# Reading a minibinder's interface with YceI

The target is the polyisoprenoid-binding protein YceI from Geodermatophilaceae: MTAPARAGSLAGTWTVSDSRTRVTFAVRNLGRPAHGSVTCSWGEVEIDGSGAPRRVTAELDLGSLDTGIARRDADLRKPSLLDSDRQPVMTWTADRFTWGDGRWTAEGVLRVRGTRAPLTVTGPVEVLRDGWIRVRGAGTLDRRTVGIRAPRFLIGRTVSIDIDAWLRRPCPA

The starting design is a 77-residue minibinder: DDAEIEALAKKQRAKWLARKAAGLDIDGDEDELDESERALQRLFIKRAAALRAQGQPDDFIYEFIKFLVKELEAAQQ

The predicted pose of the binder on its target:
Amino acid sequence: MTAPARAGSLAGTWTVSDSRTRVTFAVRNLGRPAHGSVTCSWGEVEIDGSGAPRRVTAELDLGSLDTGIARRDADLRKPSLLDSDRQPVMTWTADRFTWGDGRWTAEGVLRVRGTRAPLTVTGPVEVLRDGWIRVRGAGTLDRRTVGIRAPRFLIGRTVSIDIDAWLRRPCPA
Amino acid sequence: DDAEIEALAKKQRAKWLARKAAGLDIDGDEDELDESERALQRLFIKRAAALRAQGQPDDFIYEFIKFLVKELEAAQQ
């Protein structure tokens, strides 16, 4: 699989704009979707000379977790769930990428509260004229792999994850 | 409606005890809900919808459902 992007002109380290980037998720809760968001506080994408991504690292601030219900957000911070007061950052890293059908697929690992869960994200990439790359992606996660347990009649197993990331290279001096 | 919830909680408790005795995860590994789980889910959905129709805020509904789940788990002990 070869990268579709213009080679050489995209090479370098691209950083995630936290102000433009959105990470959202959804899970079934008693037949209805429960939506939430979390801030990506830091991230880097390394693009090689061929224009292909080589490595992605992202940090997500669990203190920013927002499901729209304050009491639910407080419960999720508990040691039995996300344990986010003691471990406020979860990380996602990917170093395996494939290109197909106009989309990048990034196979990565999510690390939260001392556990590791596979998380693959797939979506389109747009190279914009003003020096931005916009990456949209989707993936799914089994909530139990990150230690979130609940009665299955109450909370569905599959967490849908959606990413709208904006990347920029640092300006040369 | 309380009597129906109690009867379903009893059935669910028996199922969870049987799974525990078999060394299985109480949450279960199956994707599909069994008949008693579906019935309990319907009742919880109905109770949440009724509270929502009364204009109760989402925080209250969340806490109410938490209370019902806690009661179900206590019956499991």
């Amino acid at each position: 699989m070869t990268a579709p992007a213009r080679a050489g002109s995209l090479a370098g380290t691209w950083t995630v704009s936290d102000s433009r980037t959105r990470v959202t998720f959804a899970v079934r809760n008693l037949g209805r979707p429960a939506h939430g968001s979390v801030t990506c506080s830091w991230g880097e994408v390394e693009i090689d000379g061929s224009g292909a991504p080589r490595r992605v690292t992202a940090e997500l601030d669990l203190g920013s977790l927002d499901t729209g219900i304050a009491r639910r957000d407080a419960d999720l911070r508990k040691p039995s769930l996300l344990d986010s007061d003691r471990q406020p950052v979860m990380t996602w890293t990917a170093d395996r990428f494939t290109w197909g059908d106009g989309r990048w697929t990034a196979e990565g690992v999510l690390r939260v509260r001392g556990t590791r869960a596979p998380l693959t994200v797939t979506g389109p990439v747009e190279v914009l004229r003003d020096g931005w790359i916009r990456v949209r992606g989707a993936g799914t996660l089994d909530r139990r792999t990150v230690g979130i347990r609940a009665p299955r009649f109450l909370i569905g197993r599959t967490v849908s994850i959606d990413i709208d990331a904006w990347l920029r290279r640092p300006c040369p001096a | 409606d309380d009597a129906e919830i109690e009867a379903l909680a009893k059935k669910q408790r028996a199922k969870w005890l049987a799974r525990k005795a078999a060394g299985l995860d109480i949450d279960g590994d199956e994707d599909e809900l069994d008949e008693s789980e579906r019935a309990l889910q319907r009742l919880f959905i109905k109770r949440a919808a009724a509270l929502r129709a009364q204009g109760q805020p989402d925080d209250f509904i969340y806490e109410f459902i938490k209370f019902l789940v806690k009661e179900l788990e206590a019956a499991q002990q």

The site is rich in arginine. One target loop presents R149, R152 and R157 alongside nonpolar P151, F153 and L154. Target L30 and a helical patch bearing R71, R72 and D75 complete much of the rest. The binder faces these with an acidic loop and its second and third helices.

All structures and binding outcomes here are predictions from a modelled interface, not measurements. Mutations are always in the binder, and target residues are identified as such. Each mutant is compared with the reference, the best design so far.

## Mutant 1

Q: What do D31→Q and L33→F do?

A: Predicted affinity is lower. In the binder's loop, neutral Q31 loses the salt bridge to target R157, while F33 lies against target R152 and F153 as leucine does. The lost charge pair may matter, but the mutations are not separated.

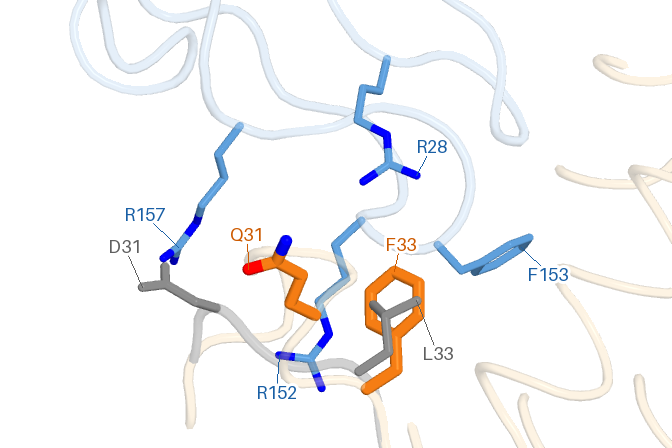
L33→F and D31→Q near target R152, F153 and R157, with old side chains gray, new ones orange and target residues blue. Dashes in these pictures mark polar contacts in a single prediction; the description keeps to bonds found in a majority of the models.

## Mutant 2

Q: How about K15→E with E30→S?

A: Predicted affinity is unchanged, so the reference stays. Replacing K15 removes a positive charge near target R152, though binder R19 now approaches it. S30 gives up a salt bridge to that arginine but keeps the backbone hydrogen bond, which needs no particular side chain.

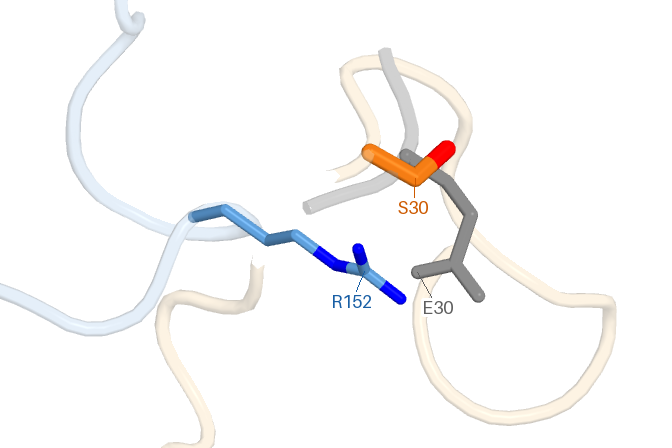
E30→S beside target R152.

## Mutant 3

Q: What follows from D34→Y and Y62→S?

A: The modelled interface deteriorates sharply, and no reliable placement emerges. Loop residue D34 only grazes the target in the reference, whereas Y62 in helix 3 covers target I69, R71, R72 and D75 and hydrogen-bonds to D75. Serine plausibly lacks the necessary reach and surface.

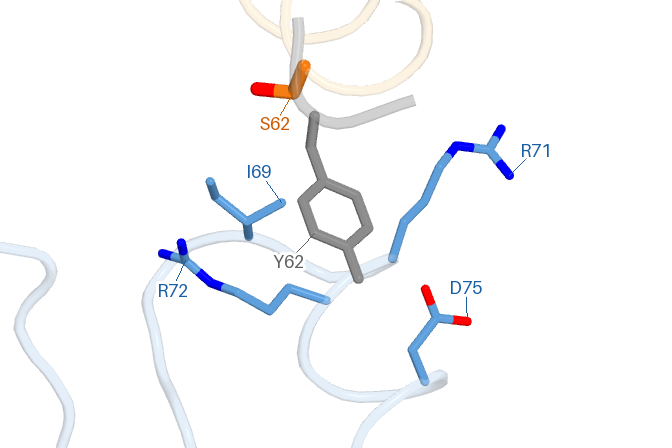
Y62→S laid onto the reference pose, with target I69, R71, R72 and D75.

## Mutant 4

Q: Suppose we combine R52→D, Y62→H, E63→Q and L72→M?

A: This is expected to reduce affinity. The binder shifts, D52 and Q63 disengage, and M72 moves from target F153 to R149, A150 and P151. H62 retains the hydrogen bond to target D75 but rests only on R71, so reduced coverage may contribute.

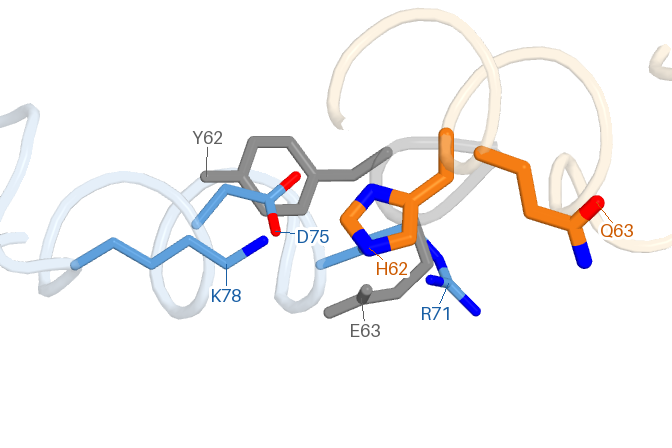
Y62→H and E63→Q near target R71, D75 and K78, with the old binder laid onto the new pose.

## Mutant 5

Q: Where do K15→N, E30→D, I45→Q and L72→D lead?

A: Predicted affinity is lower. N15 leaves target R152, and D30 merely brushes it. Q45 still meets target L30, adding a hydrogen bond to its backbone. D72 loses target F153, whose nonpolar ring is probably a poor neighbour for a carboxylate.

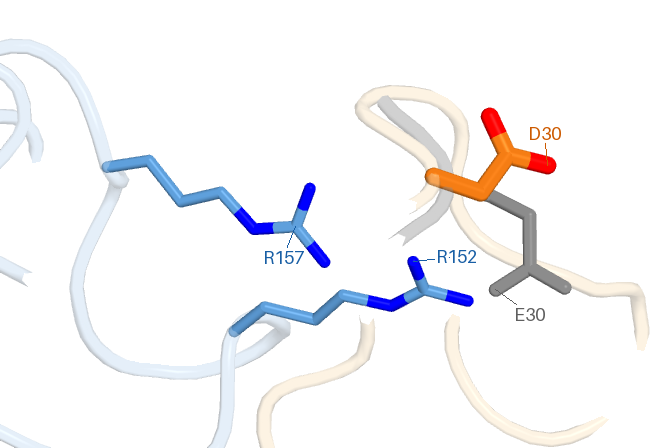
E30→D near target R152 and R157.

## Mutant 6

Q: What happens with A9→L and Q76→I?

A: The modelled interface improves, and both mutations enter the reference. I76, near the end of helix 3, settles against target R149, A150 and P151, where glutamine makes no lasting contact. L9 only grazes target F153. The pose shifts, bringing binder W16 onto target P151. Added nonpolar burial is a reasonable explanation.

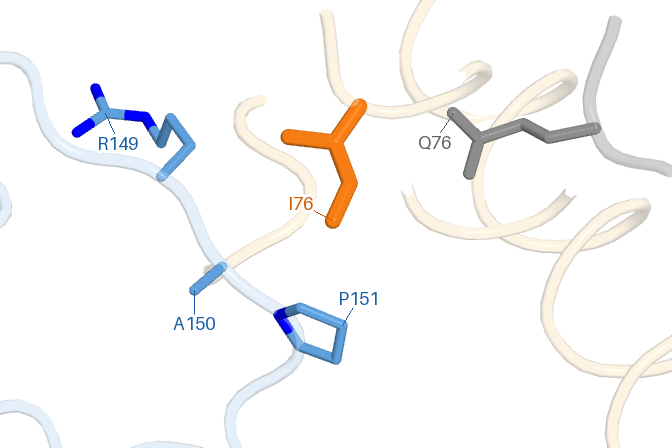
Q76→I with target R149, A150 and P151, the old binder laid onto the new pose.

## Mutant 7

Q: And E30→Q together with E32→D?

A: Predicted affinity holds level, and neither is kept. Both loop positions preserve their backbone hydrogen bonds to target R152, and position 30 also keeps one to target R157. The main chain appears to do the work here.

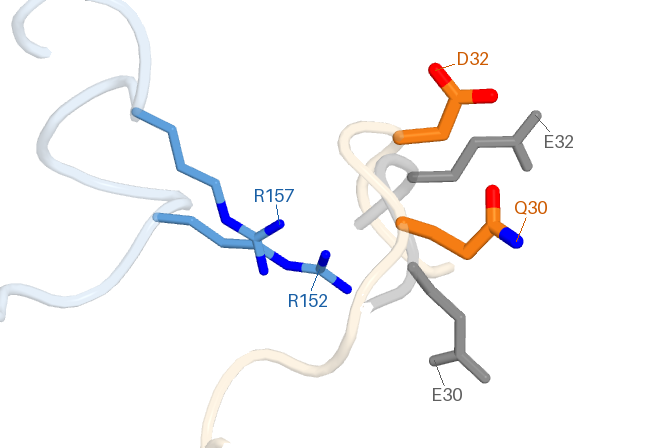
E30→Q and E32→D beside target R152 and R157.

## Mutant 8

Q: How does the set L9→I, G28→D, E37→F and E63→K fare?

A: Predicted affinity is far lower, with no dependable pose. The reference's salt bridges from E37 to target R152 and from E63 to target R71 become impossible. G28 hydrogen-bonds through its backbone to target R144 and R157, and a side chain might crowd that spot. Any of these could be responsible.

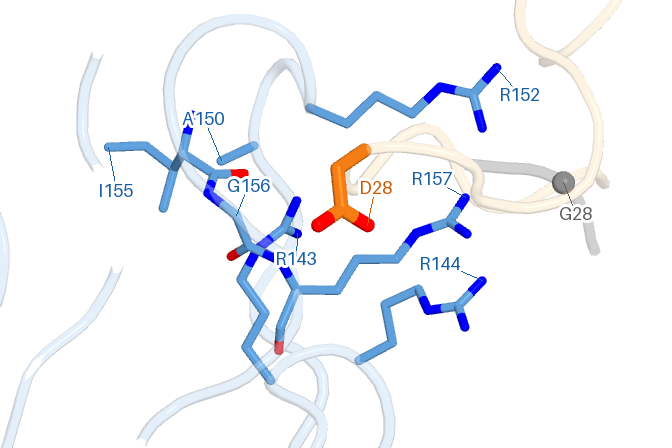
G28→D laid onto the reference pose, near target R143, R144, R152 and R157.

## Mutant 9

Q: What comes of D25→S, E32→D, E37→K and V69→I?

A: They are expected to reduce affinity greatly. In a shifted pose, S25 loses target R149, both D32 and K37 lose target R152, and I69 trades target L154 for F153. Reversing the charge at position 37 in helix 2, opposite an arginine, is a likely contributor.

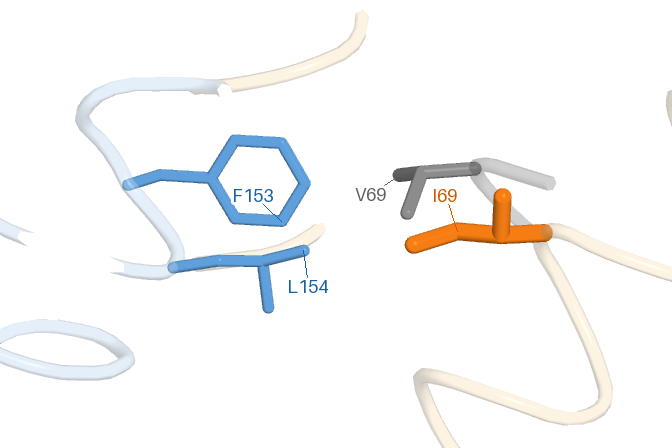
V69→I beside target F153 and L154.

## Mutant 10

Q: What about L33→D and R52→Q?

A: The modelled interface is about as good, so the reference stands. D33 gives up contact with target R152 and F153, while binder Q12 picks up F153. Q52 removes a like charge beside target R32 but scarcely touches it. Gains and losses may cancel.

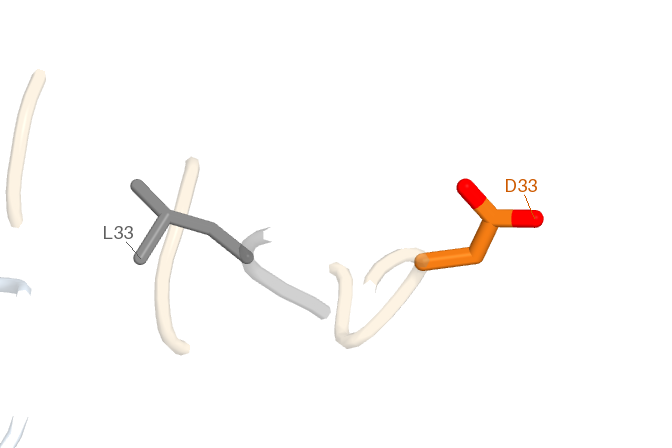
L33→D, with the old binder laid onto the new pose and no target residue near enough to draw.

## Mutant 11

Q: What is the effect of D25→W, D27→Q, K66→Y and E73→V?

A: Predicted affinity barely moves, and none is adopted. W25 leans on target R149 instead of pairing with its charge, and V73 stays on target P151. Q27 loses salt bridges to target R143 and R157, and Y66 loses one to target D75. The contacts do not clearly explain this tolerance.

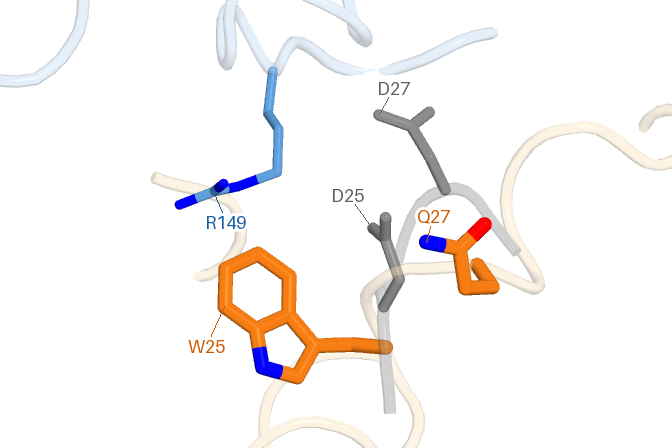
D27→Q and D25→W with target R149, the old binder laid onto the new pose.

## Mutant 12

Q: What if E73→V is paired with D27→E?

A: The pair is expected to enhance affinity and is carried forward. Glutamate, one carbon longer than aspartate, keeps the salt bridges to target R143 and R157, reaches target R149 and hydrogen-bonds to the backbone of target A150. V73 offers target P151 a nonpolar partner. Both could help.

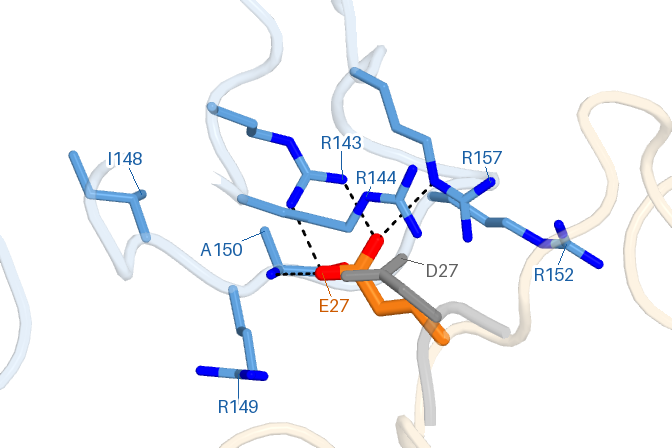
D27→E among target R143, R144, R149, A150 and R157.

## Mutant 13

Q: How do E30→D and L72→A perform?

A: Predicted affinity is similar, leaving the reference in place. D30 adds a salt bridge to target R152. The small A72 loses target P151 and F153, but binder L9, Q12 and W16 close in on F153, perhaps compensating.

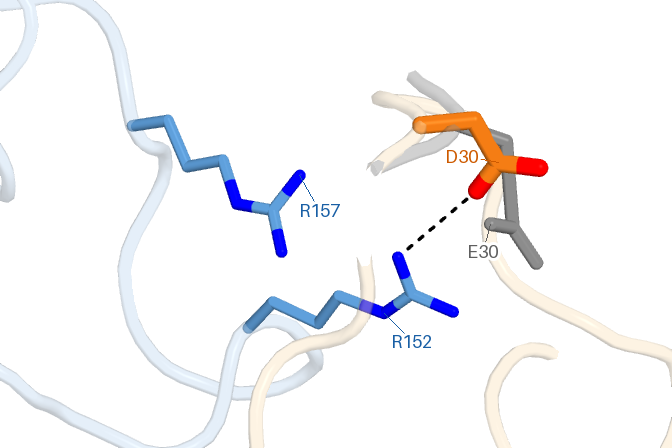
E30→D beside target R152 and R157.

## Mutant 14

Q: What results from E30→G, D59→A, E71→D and A75→V?

A: Predicted affinity is higher, and all four join the reference. G30 keeps its backbone hydrogen bonds to target R152 and R157. In helix 3, A59 hardly touches target I69, and D71 and V75 make no persistent contact. Binder W16 and E27 gain contact with target A150 while other contacts vanish, leaving the cause unclear.

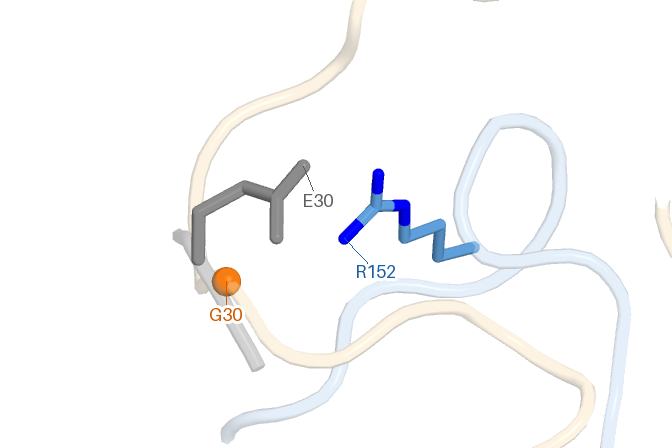
E30→G beside target R152.

## Mutant 15

Q: What do L9→A and D25→S bring?

A: There is no appreciable change in predicted affinity, and the reference remains. A9 loses a marginal contact with target F153, and S25 loses a salt bridge, now with target R144. Neither seems essential, which hints that I76 matters more than L9 in mutant 6.

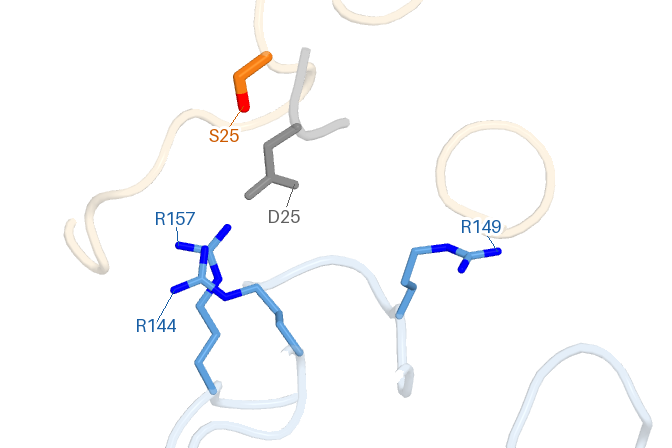
D25→S near target R144, R149 and R157.

## Mutant 16

Q: How does L33→F behave with L40→G?

A: The modelled interface deteriorates severely. F33 keeps target R152, but both positions lose target F153. Glycine removes a nonpolar side chain and may also loosen helix 2. Phenylalanine at position 33 could share the blame, since mutant 1 carries it too.

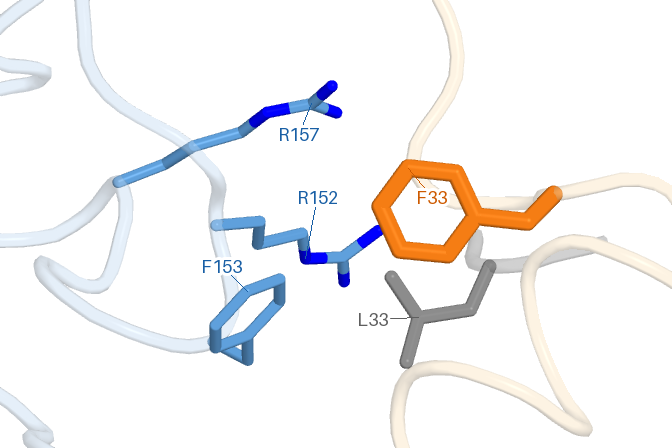
L33→F near target R152, F153 and R157.

## What the predictions favor

The best design is mutant 14, with a confidently modelled interface and far higher predicted affinity than the start: DDAEIEALLKKQRAKWLARKAAGLDIEGDGDELDESERALQRLFIKRAAALRAQGQPDAFIYEFIKFLVKDLVAVIQ

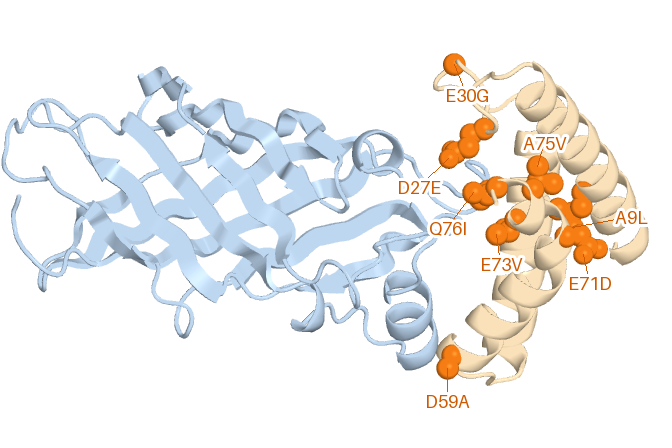
The final complex, with the target pale blue, the binder pale orange and side chains that differ from the start as orange spheres.

The predictions favor nonpolar cover for the target loop from A150 to L154, supplied by binder W16, L40, F44, V69 and V73, with I76 against neighbouring target R149. Binder F44, I45 and I65 similarly cover target L30. A large aromatic hydrogen-bonding residue, Y62, suits the target's helical patch.

Acids are favored where they reach arginines: binder E27 to target R143 and R157, E37 to target R152, and E63 to target R71. Binder positions 28, 30 and 32 act through the backbone, and position 30 accepts several side chains, including none.

The changes to avoid are shrinking Y62 or L40, removing the acid at 37, enlarging G28, and placing phenylalanine at 33 or aspartate at 72. Each appears only alongside other mutations, so these cautions remain inferences.